Side-chain swaps in a nanobody against a glyoxalase-family enzyme

The starting design is a 122-residue nanobody that sits against a loop and neighbouring strands of its target, a catechol 2,3-dioxygenase-like enzyme of the lactoylglutathione lyase family. All structures and binding effects here are computed, not measured.

Target: MSAIFNHTIIAAADPAESAQFYVDILEAEHTESWGVFSNIMLSEGVMLQFASPPPGFDISPVHMAFLCTDDHFDRAVALLNERSLEYWADPQRSRLQETNTGHGGRGVYFLDPSGMYLELITKPYL

Starting design: QVQLQESGGGLVQAGGSLRLSCAASGSTSNIKLKGWYRQAPGKEREFVATINKNGKTYYADSVKGRFTISRDNAKNTVYLQMNSLKPEDTAVYYCAVWTLVFSEYYVWEAYWGQGTQVTVSS

Folding the sequences together gives this model.
């Protein structure tokens, strides 16, 4: 049994706004916040923590992909459309308002409120 | 621990210039970011400019092109050159530094100077 990913910190211009966006798109739950963090909880006890660093203080951003069901994927894309948010089938942003099937399942790329590059997939890449 | 000592504030006419200085002492090796914030009466403290350890600079839109942040690493000092000053720049200016700290409640620790008054008359 390997170690299990438990939590990470995400830079956000407005931590509460970003937390709510992730709750809405990932169907996650707000949870107890503390210190500089606005916190949300995903399935299996995984927590995302949002903080607003001063300009130039680098919390290293990473690309994140989230696995969801086909029904959830459809609800998420519908929400992106309802909010008039851009999304792409590809990481180079060349296929606007499209999704992909290139990795065995469905996939989509979009940005969080602070420009973090996110991805939903319906099947693990391996 | 980091101690900050600011200087260079004062009264100046609109269109004039001032240079603020902030000397840091103590445990300065873990500082990742240095900068200036300001607070006008009745307003929240707002970002002015920062400079990171690699020398990259960041400015608030309201001061871009008029203010320049710089540093002298040998003296552990950060500067704010303020040109083309406007009455709207009137505020207490605070020097700050940020160290990287991961704890239950924080990702950084901030140390602040006492503040120096800048007053721009019309």
């Amino acid at each position: 049994m390997s170690a299990i990913f438990n939590h990470t910190i995400i830079a956000a211009a407005d931590p509460a706004e970003s937390a709510q966006f992730y709750v809405d798109i990932l169907e996650a739950e707000h949870t107890e916040s503390w210190g500089v963090f606005s916190n949300i909880m995903l399935s299996e006890g995984v927590m995302l923590q949002f903080a607003s660093p001063p300009p130039g203080f680098d919390i290293s951003p990473v690309h994140m992909a989230f696995l969801c069901t086909d029904d959830h994927f459809d609800r998420a894309v519908a929400l992106l459309n309802e909010r008039s948010l851009e999304y792409w089938a590809d990481p180079q942003r060349s296929r606007l308002q499209e999704t992909n099937t290139g990795h065995g399942g469905r996939g989509v790329y979009f940005l969080d409120p602070s420009g973090m590059y996110l991805e939903l997939i319906t099947k693990p890449y391996l | 621990q980091v101690q900050l000592q600011e200087s260079g504030g004062g009264l100046v006419q609109a269109g004039g210039s001032l240079r603020l200085s902030c000397a840091a002492s103590g445990s300065t090796s873990n500082i990742k970011l240095k900068g200036w914030y300001r607070q006008a009466p009745g307003k929240e403290r707002e970002f002015v400019a920062t400079i990171n350890k690699n020398g990259k600079t960041y400015y608030a839109d309201s001061v871009k092109g008029r203010f320049t942040i710089s540093r002298d690493n040998a003296k552990n000092t950060v500067y704010l050159q303020m040109n083309s000053l406007k009455p709207e720049d009137t505020a207490v200016y605070y020097c700050a530094v940020w160290t990287l700290v991961f704890s239950e409640y924080y990702v950084w620790e901030a140390y602040w100077g006492q503040g120096t008054q800048v007053t721009v008359s019309s």

Numbering runs sequentially along each chain, with no antibody scheme. The target's Pro54 to Phe57 stretch meets the binder's Lys32 and Leu33 (CDR1), Phe47 (framework), Thr50 and Tyr58 (CDR2), and Trp98, Leu100 and Trp108 (CDR3). CDR3 also reaches the target's strand residues Ile9, Phe37 and Ala51, and hydrogen-bonds through its backbone to the target's Trp34 and Val36. Every swap is made in the parent, the best binder so far.

Q: Are Asn54Arg, Tyr58Leu and Tyr106Phe predicted to make the binder less effective at binding the target?

A: No, more effective, and this design becomes the parent. In CDR2, Asn54 has no steady partner, whereas the long, positive Arg54 forms a salt bridge with the target's Asp58. Leu58 keeps tyrosine's contact with the target's Gly56 and adds Pro55, a natural nonpolar match. In CDR3, Phe106 rests on the target's Val36, which tyrosine only grazes. These gains plausibly outweigh the loss of Trp98's contact with the target's Phe57 and Val107's with Ile59, but no single swap can take the credit.

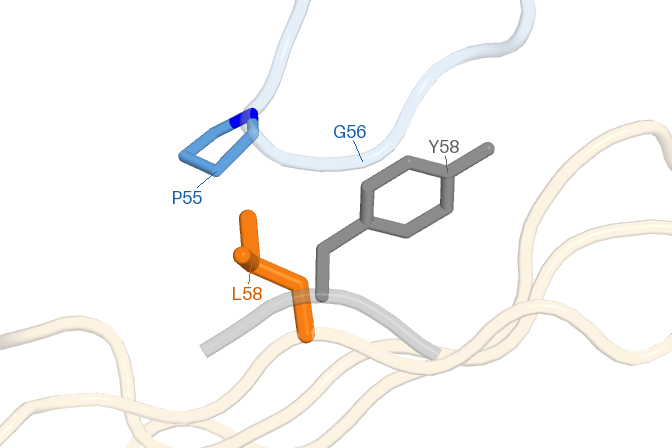
Tyr58Leu beside the target's Pro55 and Gly56, with the old side chain gray, the new one orange and target residues blue. The close-ups each come from a single predicted structure, whose polar contacts are dashed; the text follows the consensus of the predictions, so the two can differ.

Q: Is the Thr50Gly, Leu58Asn, Ser103Leu variant predicted to bind more tightly than the parent?

A: No, predicted binding is weaker, and no reliable pose emerges. Glycine removes the hydroxyl with which Thr50 bonds to the backbone of the target's Pro55, while polar asparagine replaces the leucine lying on Pro55 and Gly56. Either could loosen the hold on this loop. Leucine also adds bulk where Ser103 skims the target's Phe37.

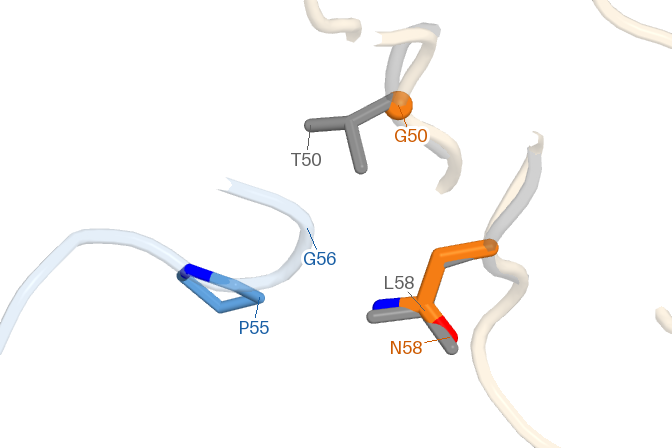
Leu58Asn and Thr50Gly near the target's Pro55 and Gly56, overlaid on the parent's pose.

Q: If we introduce Trp98Phe and Val107Ala, should we expect the binder to improve?

A: No, expect a decline. Both swaps shrink CDR3 side chains: Trp98 lies against the target's Pro54, and Val107 against its Ile9 and Phe37. The variant cannot be placed with confidence, and this design alone cannot tell us which swap is responsible.

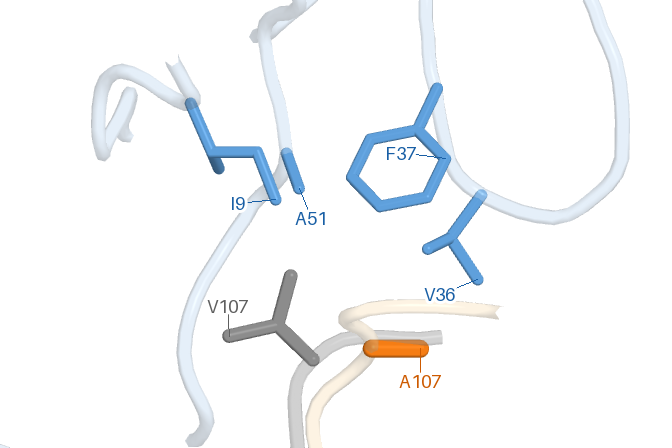
Val107Ala among the target's Ile9, Val36, Phe37 and Ala51.

Q: Does Trp98Phe alone make the binder less effective in the prediction?

A: Yes, less effective, again with an uncertain pose. Tryptophan's broad double ring is a good surface for a proline such as the target's Pro54, and phenylalanine probably covers too little. This swap suffices for a decline, so the previous result need not count against Ala107.

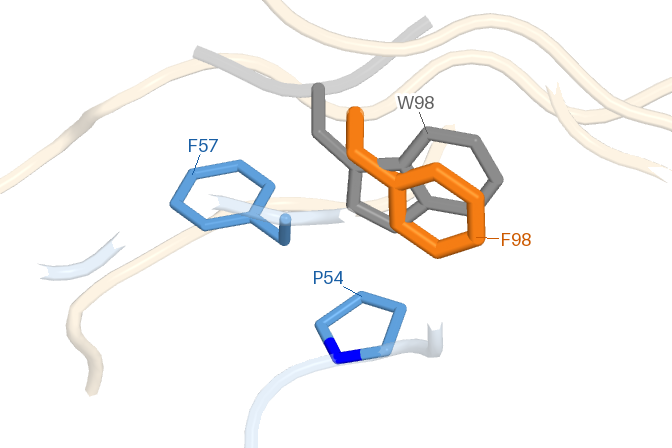
Trp98Phe beside the target's Pro54 and Phe57.

Q: With Lys32Glu and Trp98Phe together, is binding predicted to tighten?

A: No, it is predicted to weaken, and the binder finds no dependable placement. The first swap reverses the charge of a CDR1 residue lying on the target's Phe57. Since Trp98Phe causes a decline by itself, we learn little about Glu32.

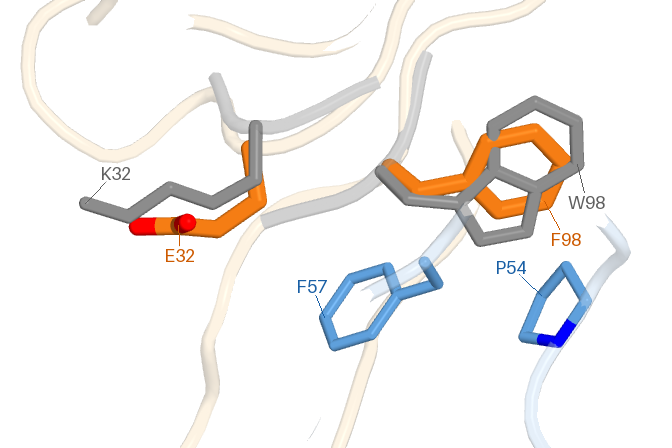
Trp98Phe and Lys32Glu near the target's Pro54 and Phe57.

Q: Should we expect an improvement from Leu33Ile, Arg54Lys and Leu58Phe?

A: No, expect a steep decline, with no trustworthy pose. The swaps look conservative, but each alters a contact with the same target loop. Isoleucine branches closer to the backbone than Leu33, which fits against the target's Pro54, Gly56 and Phe57. Lysine offers the target's Asp58 a shorter reach and fewer hydrogen-bond donors than arginine, and phenylalanine puts a rigid ring by its Pro55. Shape may matter here as much as chemical class.

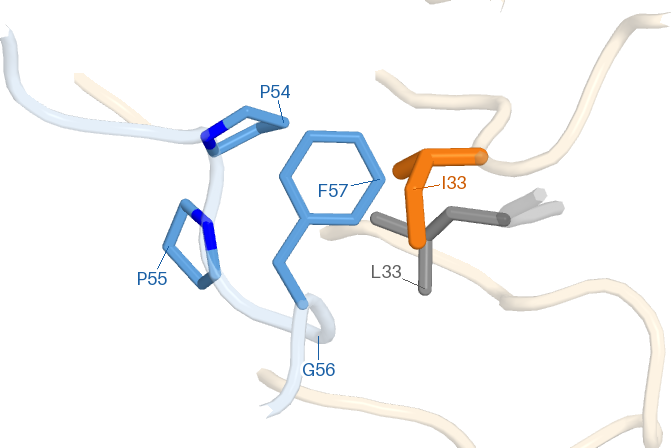
Leu33Ile beside the target's Pro54, Pro55, Gly56 and Phe57.

Q: Are Thr99Pro and Val107Ala predicted to render the binder less effective?

A: No, far more effective, and this design is the new parent. Thr99 has no steady contact, and Pro99 only brushes the target's Phe57. Ala107 keeps valine's contact with the target's Phe37 but drops Ile9, and Phe106 leaves the target's Val36. The gains lie elsewhere: the binder's Asn52 hydrogen-bonds to the target's Asp58, Trp98 regains Phe57, and Trp108 reaches Ala11. Proline may stiffen CDR3 while alanine lets it settle closer, though their contributions are not separated.

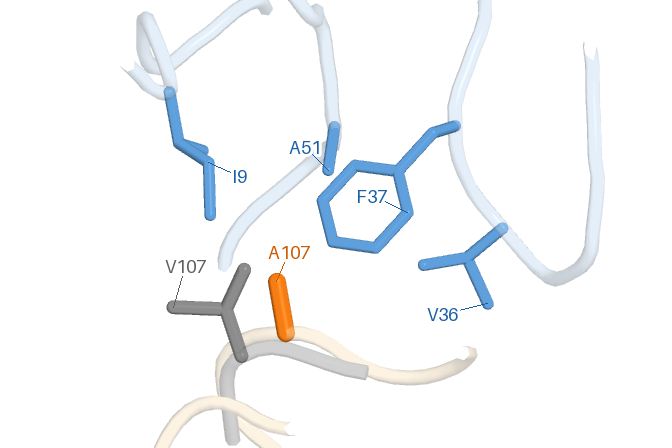
Val107Ala with the target's Ile9, Val36, Phe37 and Ala51.

Q: Is the Trp98Phe variant of this new parent predicted to bind more tightly?

A: No, predicted binding is much weaker and the pose is unresolved. The parent's Trp98 now spans the target's Pro54 and Phe57, and a single ring presumably cannot serve both.

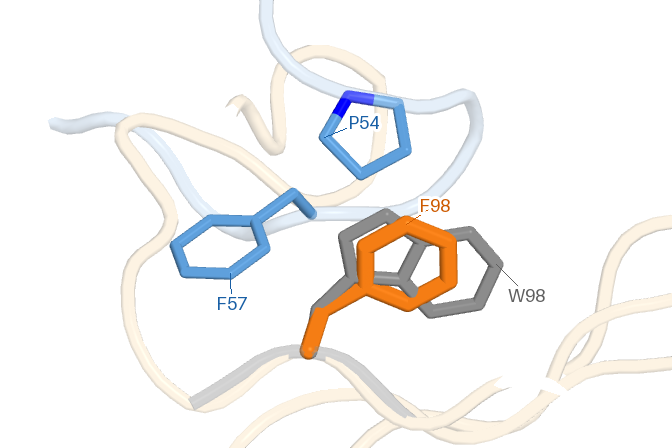
Trp98Phe near the target's Pro54 and Phe57, superposed on the parent's pose.

Q: If we introduce Trp98Asp, should we expect the binder to improve?

A: No, expect a large decline, with no credible placement. Aspartate is short and charged, a poor partner for the nonpolar rings of the target's Pro54 and Phe57. Together with the phenylalanine results, this suggests that the position needs a large aromatic surface.

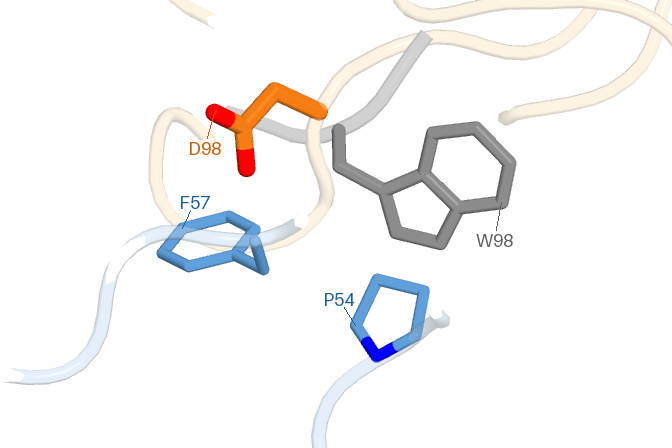
Trp98Asp near the target's Pro54 and Phe57, overlaid on the parent's pose.

Q: Do Leu33Pro and Thr50Ser make the binder less effective in the model?

A: Yes, far less effective, and its position becomes uncertain. Proline lacks leucine's reach toward the target's Pro54, Gly56 and Phe57, and may distort the binder's backbone. Serine keeps a hydroxyl for the target's Pro55 but loses the methyl that may help orient it. Either swap could be responsible.

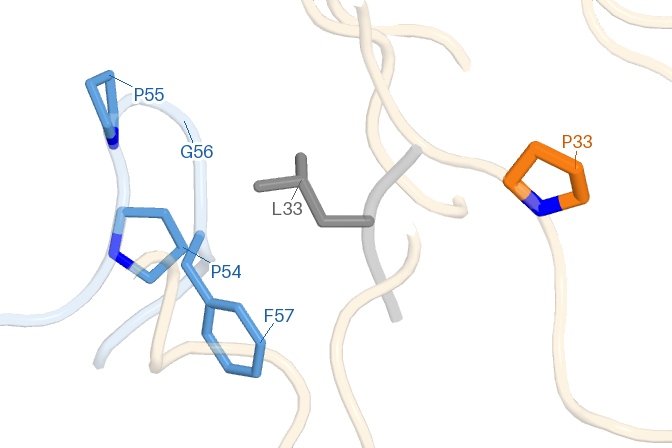
Leu33Pro near the target's Pro54 to Asp58 stretch, shown in the parent's pose.

Q: Is the Arg54Val, Leu100Ile variant predicted to bind more tightly than the parent?

A: No, predicted binding is weaker. Short, neutral Val54 loses the salt bridge with the target's Asp58 and finds no lasting replacement. In CDR3, Ile100 only glances off the target's Phe57, where leucine sits snugly. Both losses probably contribute.

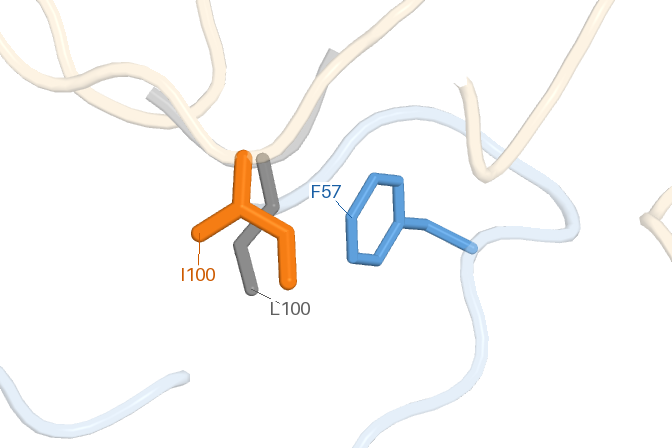
Leu100Ile beside the target's Phe57.

Q: Should we expect Leu33Phe and Tyr105Trp to improve the binder?

A: No, expect a sharp decline, without a convincing pose. Both swaps enlarge residues that already touch the target: Leu33 at its Pro54, Gly56 and Phe57, and Tyr105 at its Trp34 and Gly35, with a backbone bond to Val36. Crowding is plausible. Isoleucine, proline and phenylalanine at position 33 all appear in much poorer designs, hinting at a close fit for leucine, although none is tested alone.

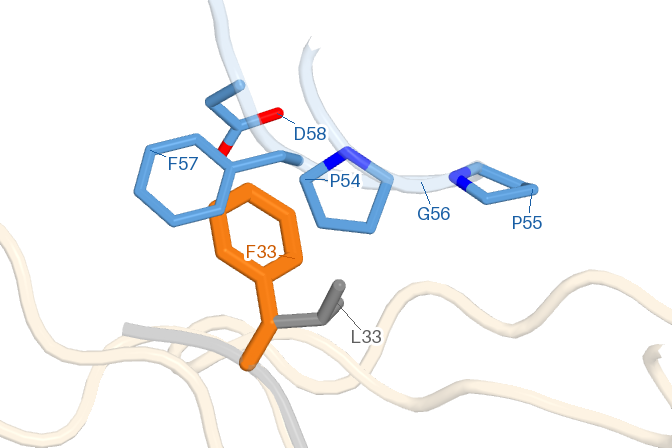
Leu33Phe near the target's Pro54 to Asp58 stretch, superposed on the parent's pose.

Q: Is Lys32Glu alone predicted to make the binder less effective?

A: No, more effective, and it joins the parent. Lysine and glutamate both lie against the target's Phe57, so the contacts do not explain the gain. Its earlier pairing with Trp98Phe shows how a damaging companion can hide a swap's value.

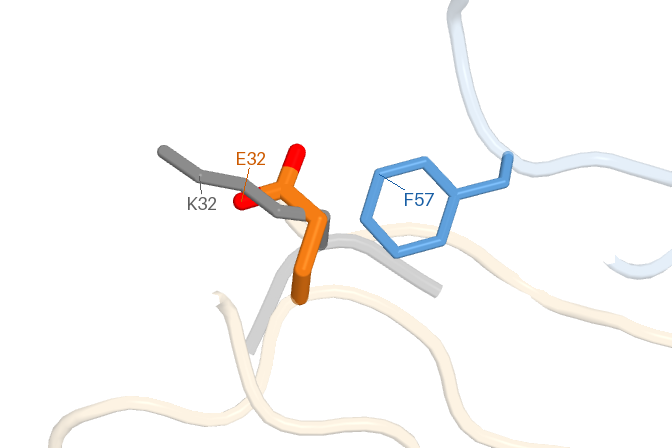
Lys32Glu beside the target's Phe57.

Q: With Glu32Gln, Tyr105Leu and Phe106Asn, is binding predicted to be tighter?

A: No, predicted binding is far weaker. Gln32 stays on the target's Phe57. Tyr105 rests on the target's Trp34, whereas Leu105 only grazes it and Phe37. Asn106 keeps a faint contact with the target's Phe37 but loses phenylalanine's light touch on Ile9. The binder's Leu100 also leaves Phe57, while Glu109 picks up the target's Val36. Removing two aromatic rings from CDR3 is a likely cause, though the lost charge may matter too.

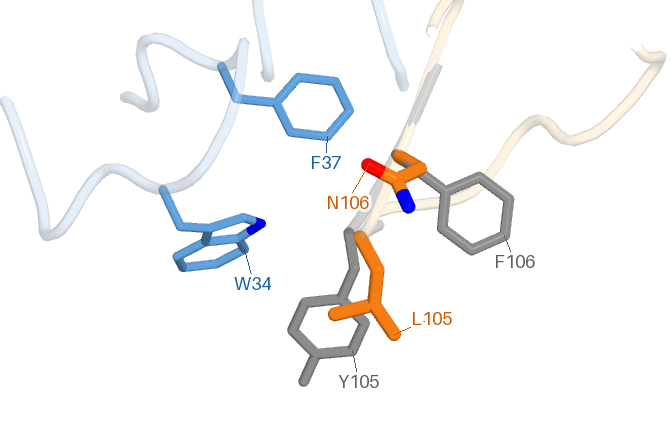
Tyr105Leu and Phe106Asn near the target's Trp34 and Phe37.

Q: If we introduce Ser103Trp, Ala107Ile and Trp108Val, should we expect an improvement?

A: No, expect a large decline, with no settled pose. The parent's Trp108 lies among the target's Ile9, Ala11, Ala51, Ser52, Pro53, Pro54, Phe57 and Ile59, a space valine is unlikely to fill. Meanwhile, bulky residues replace small Ser103 and Ala107 beside the target's Ile9 and Phe37. A cavity, crowding or both could explain the result.

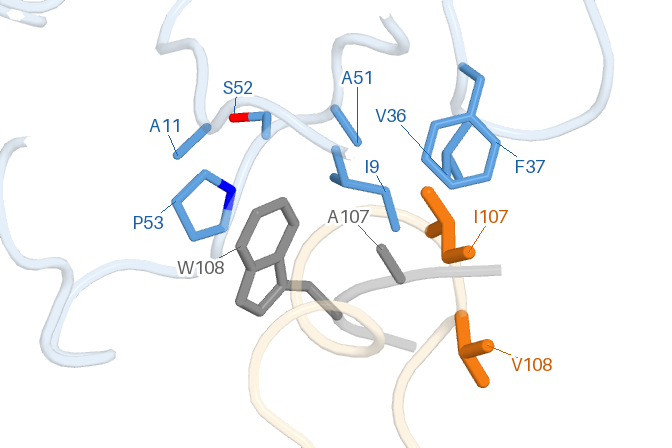
Trp108Val and Ala107Ile near the target's Ile9, Ala11, Phe37 and Ala51, overlaid on the parent's pose.

Q: Are Leu58Tyr and Ser103Gly predicted to render the binder less effective?

A: Yes, less effective. Restoring tyrosine trades leucine's contact with the target's Pro55 for one with Gly56. Gly103 still skims the target's Phe37 but no longer Ile9, and may loosen CDR3. The binder's Glu104 loses a backbone hydrogen bond to the target's Gln49, while Tyr105 recovers contact with Gly35 and a backbone bond to Val36, apparently too little to compensate.

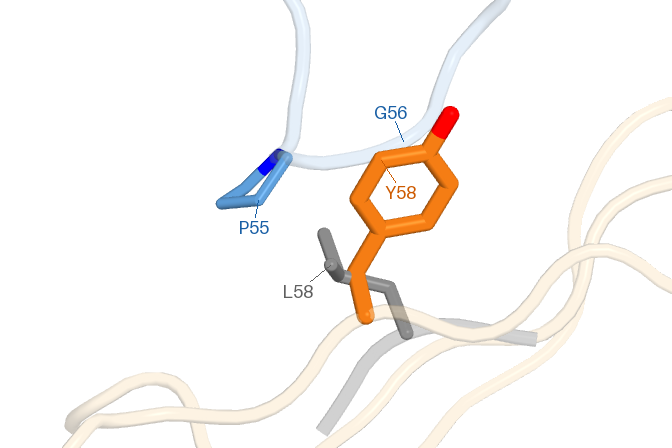
Leu58Tyr beside the target's Pro55 and Gly56.

Q: Is the Ser103Thr variant predicted to bind more tightly than the parent?

A: No, predicted binding is essentially unchanged, and the parent stays. Threonine brushes the target's Ile9 and Phe37 just as serine does, and the binder's Glu109 gains contact with the target's Val36. This peripheral position seems to tolerate an extra methyl without benefiting from it.

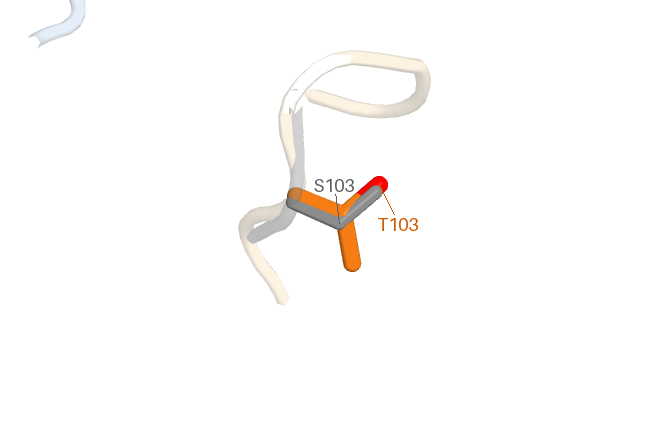
Ser103Thr, with no target residue close enough to be drawn.

The best design overall carries Lys32Glu, Asn54Arg, Tyr58Leu, Thr99Pro, Tyr106Phe and Val107Ala. It is predicted to bind far better than the start, with moderate confidence in the modelled interface.

Final design: QVQLQESGGGLVQAGGSLRLSCAASGSTSNIELKGWYRQAPGKEREFVATINKRGKTLYADSVKGRFTISRDNAKNTVYLQMNSLKPEDTAVYYCAVWPLVFSEYFAWEAYWGQGTQVTVSS

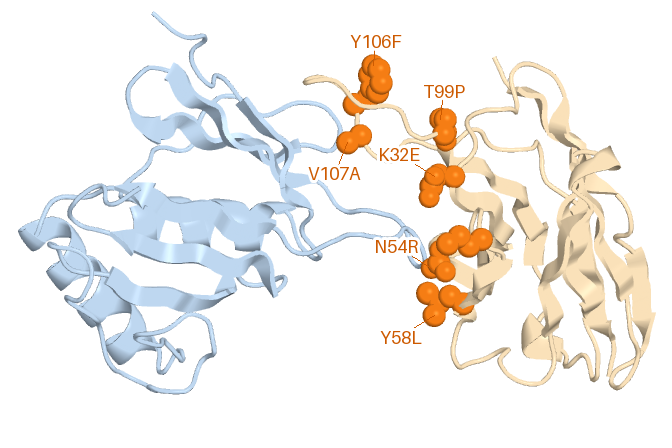
The final complex, with the target pale blue, the binder pale orange and side chains that differ from the start as orange spheres.

Against this target, the predictions favor close nonpolar packing around its Pro54 to Phe57 loop and adjoining strands. The binder's Trp98 has the clearest support, and Trp108 makes the broadest contact. Leucines at binder positions 33, 58 and 100, with Phe47, surround the loop, while Thr50 bonds to its backbone and Asn52 and Arg54 engage the target's Asp58. Glutamate is favored over lysine at binder position 32.

In CDR3, the predictions favor Pro99 paired with a small Ala107, serine or threonine at 103, and retained aromatic rings, with Phe102 on the target's Ile9 and Tyr105 on its Trp34. Above all, they argue against shrinking Trp98. Designs with several simultaneous swaps also caution against shrinking Trp108, reshaping Leu33, removing the partners of the target's Pro55 and Asp58, or adding bulk beside its Ile9 and Phe37.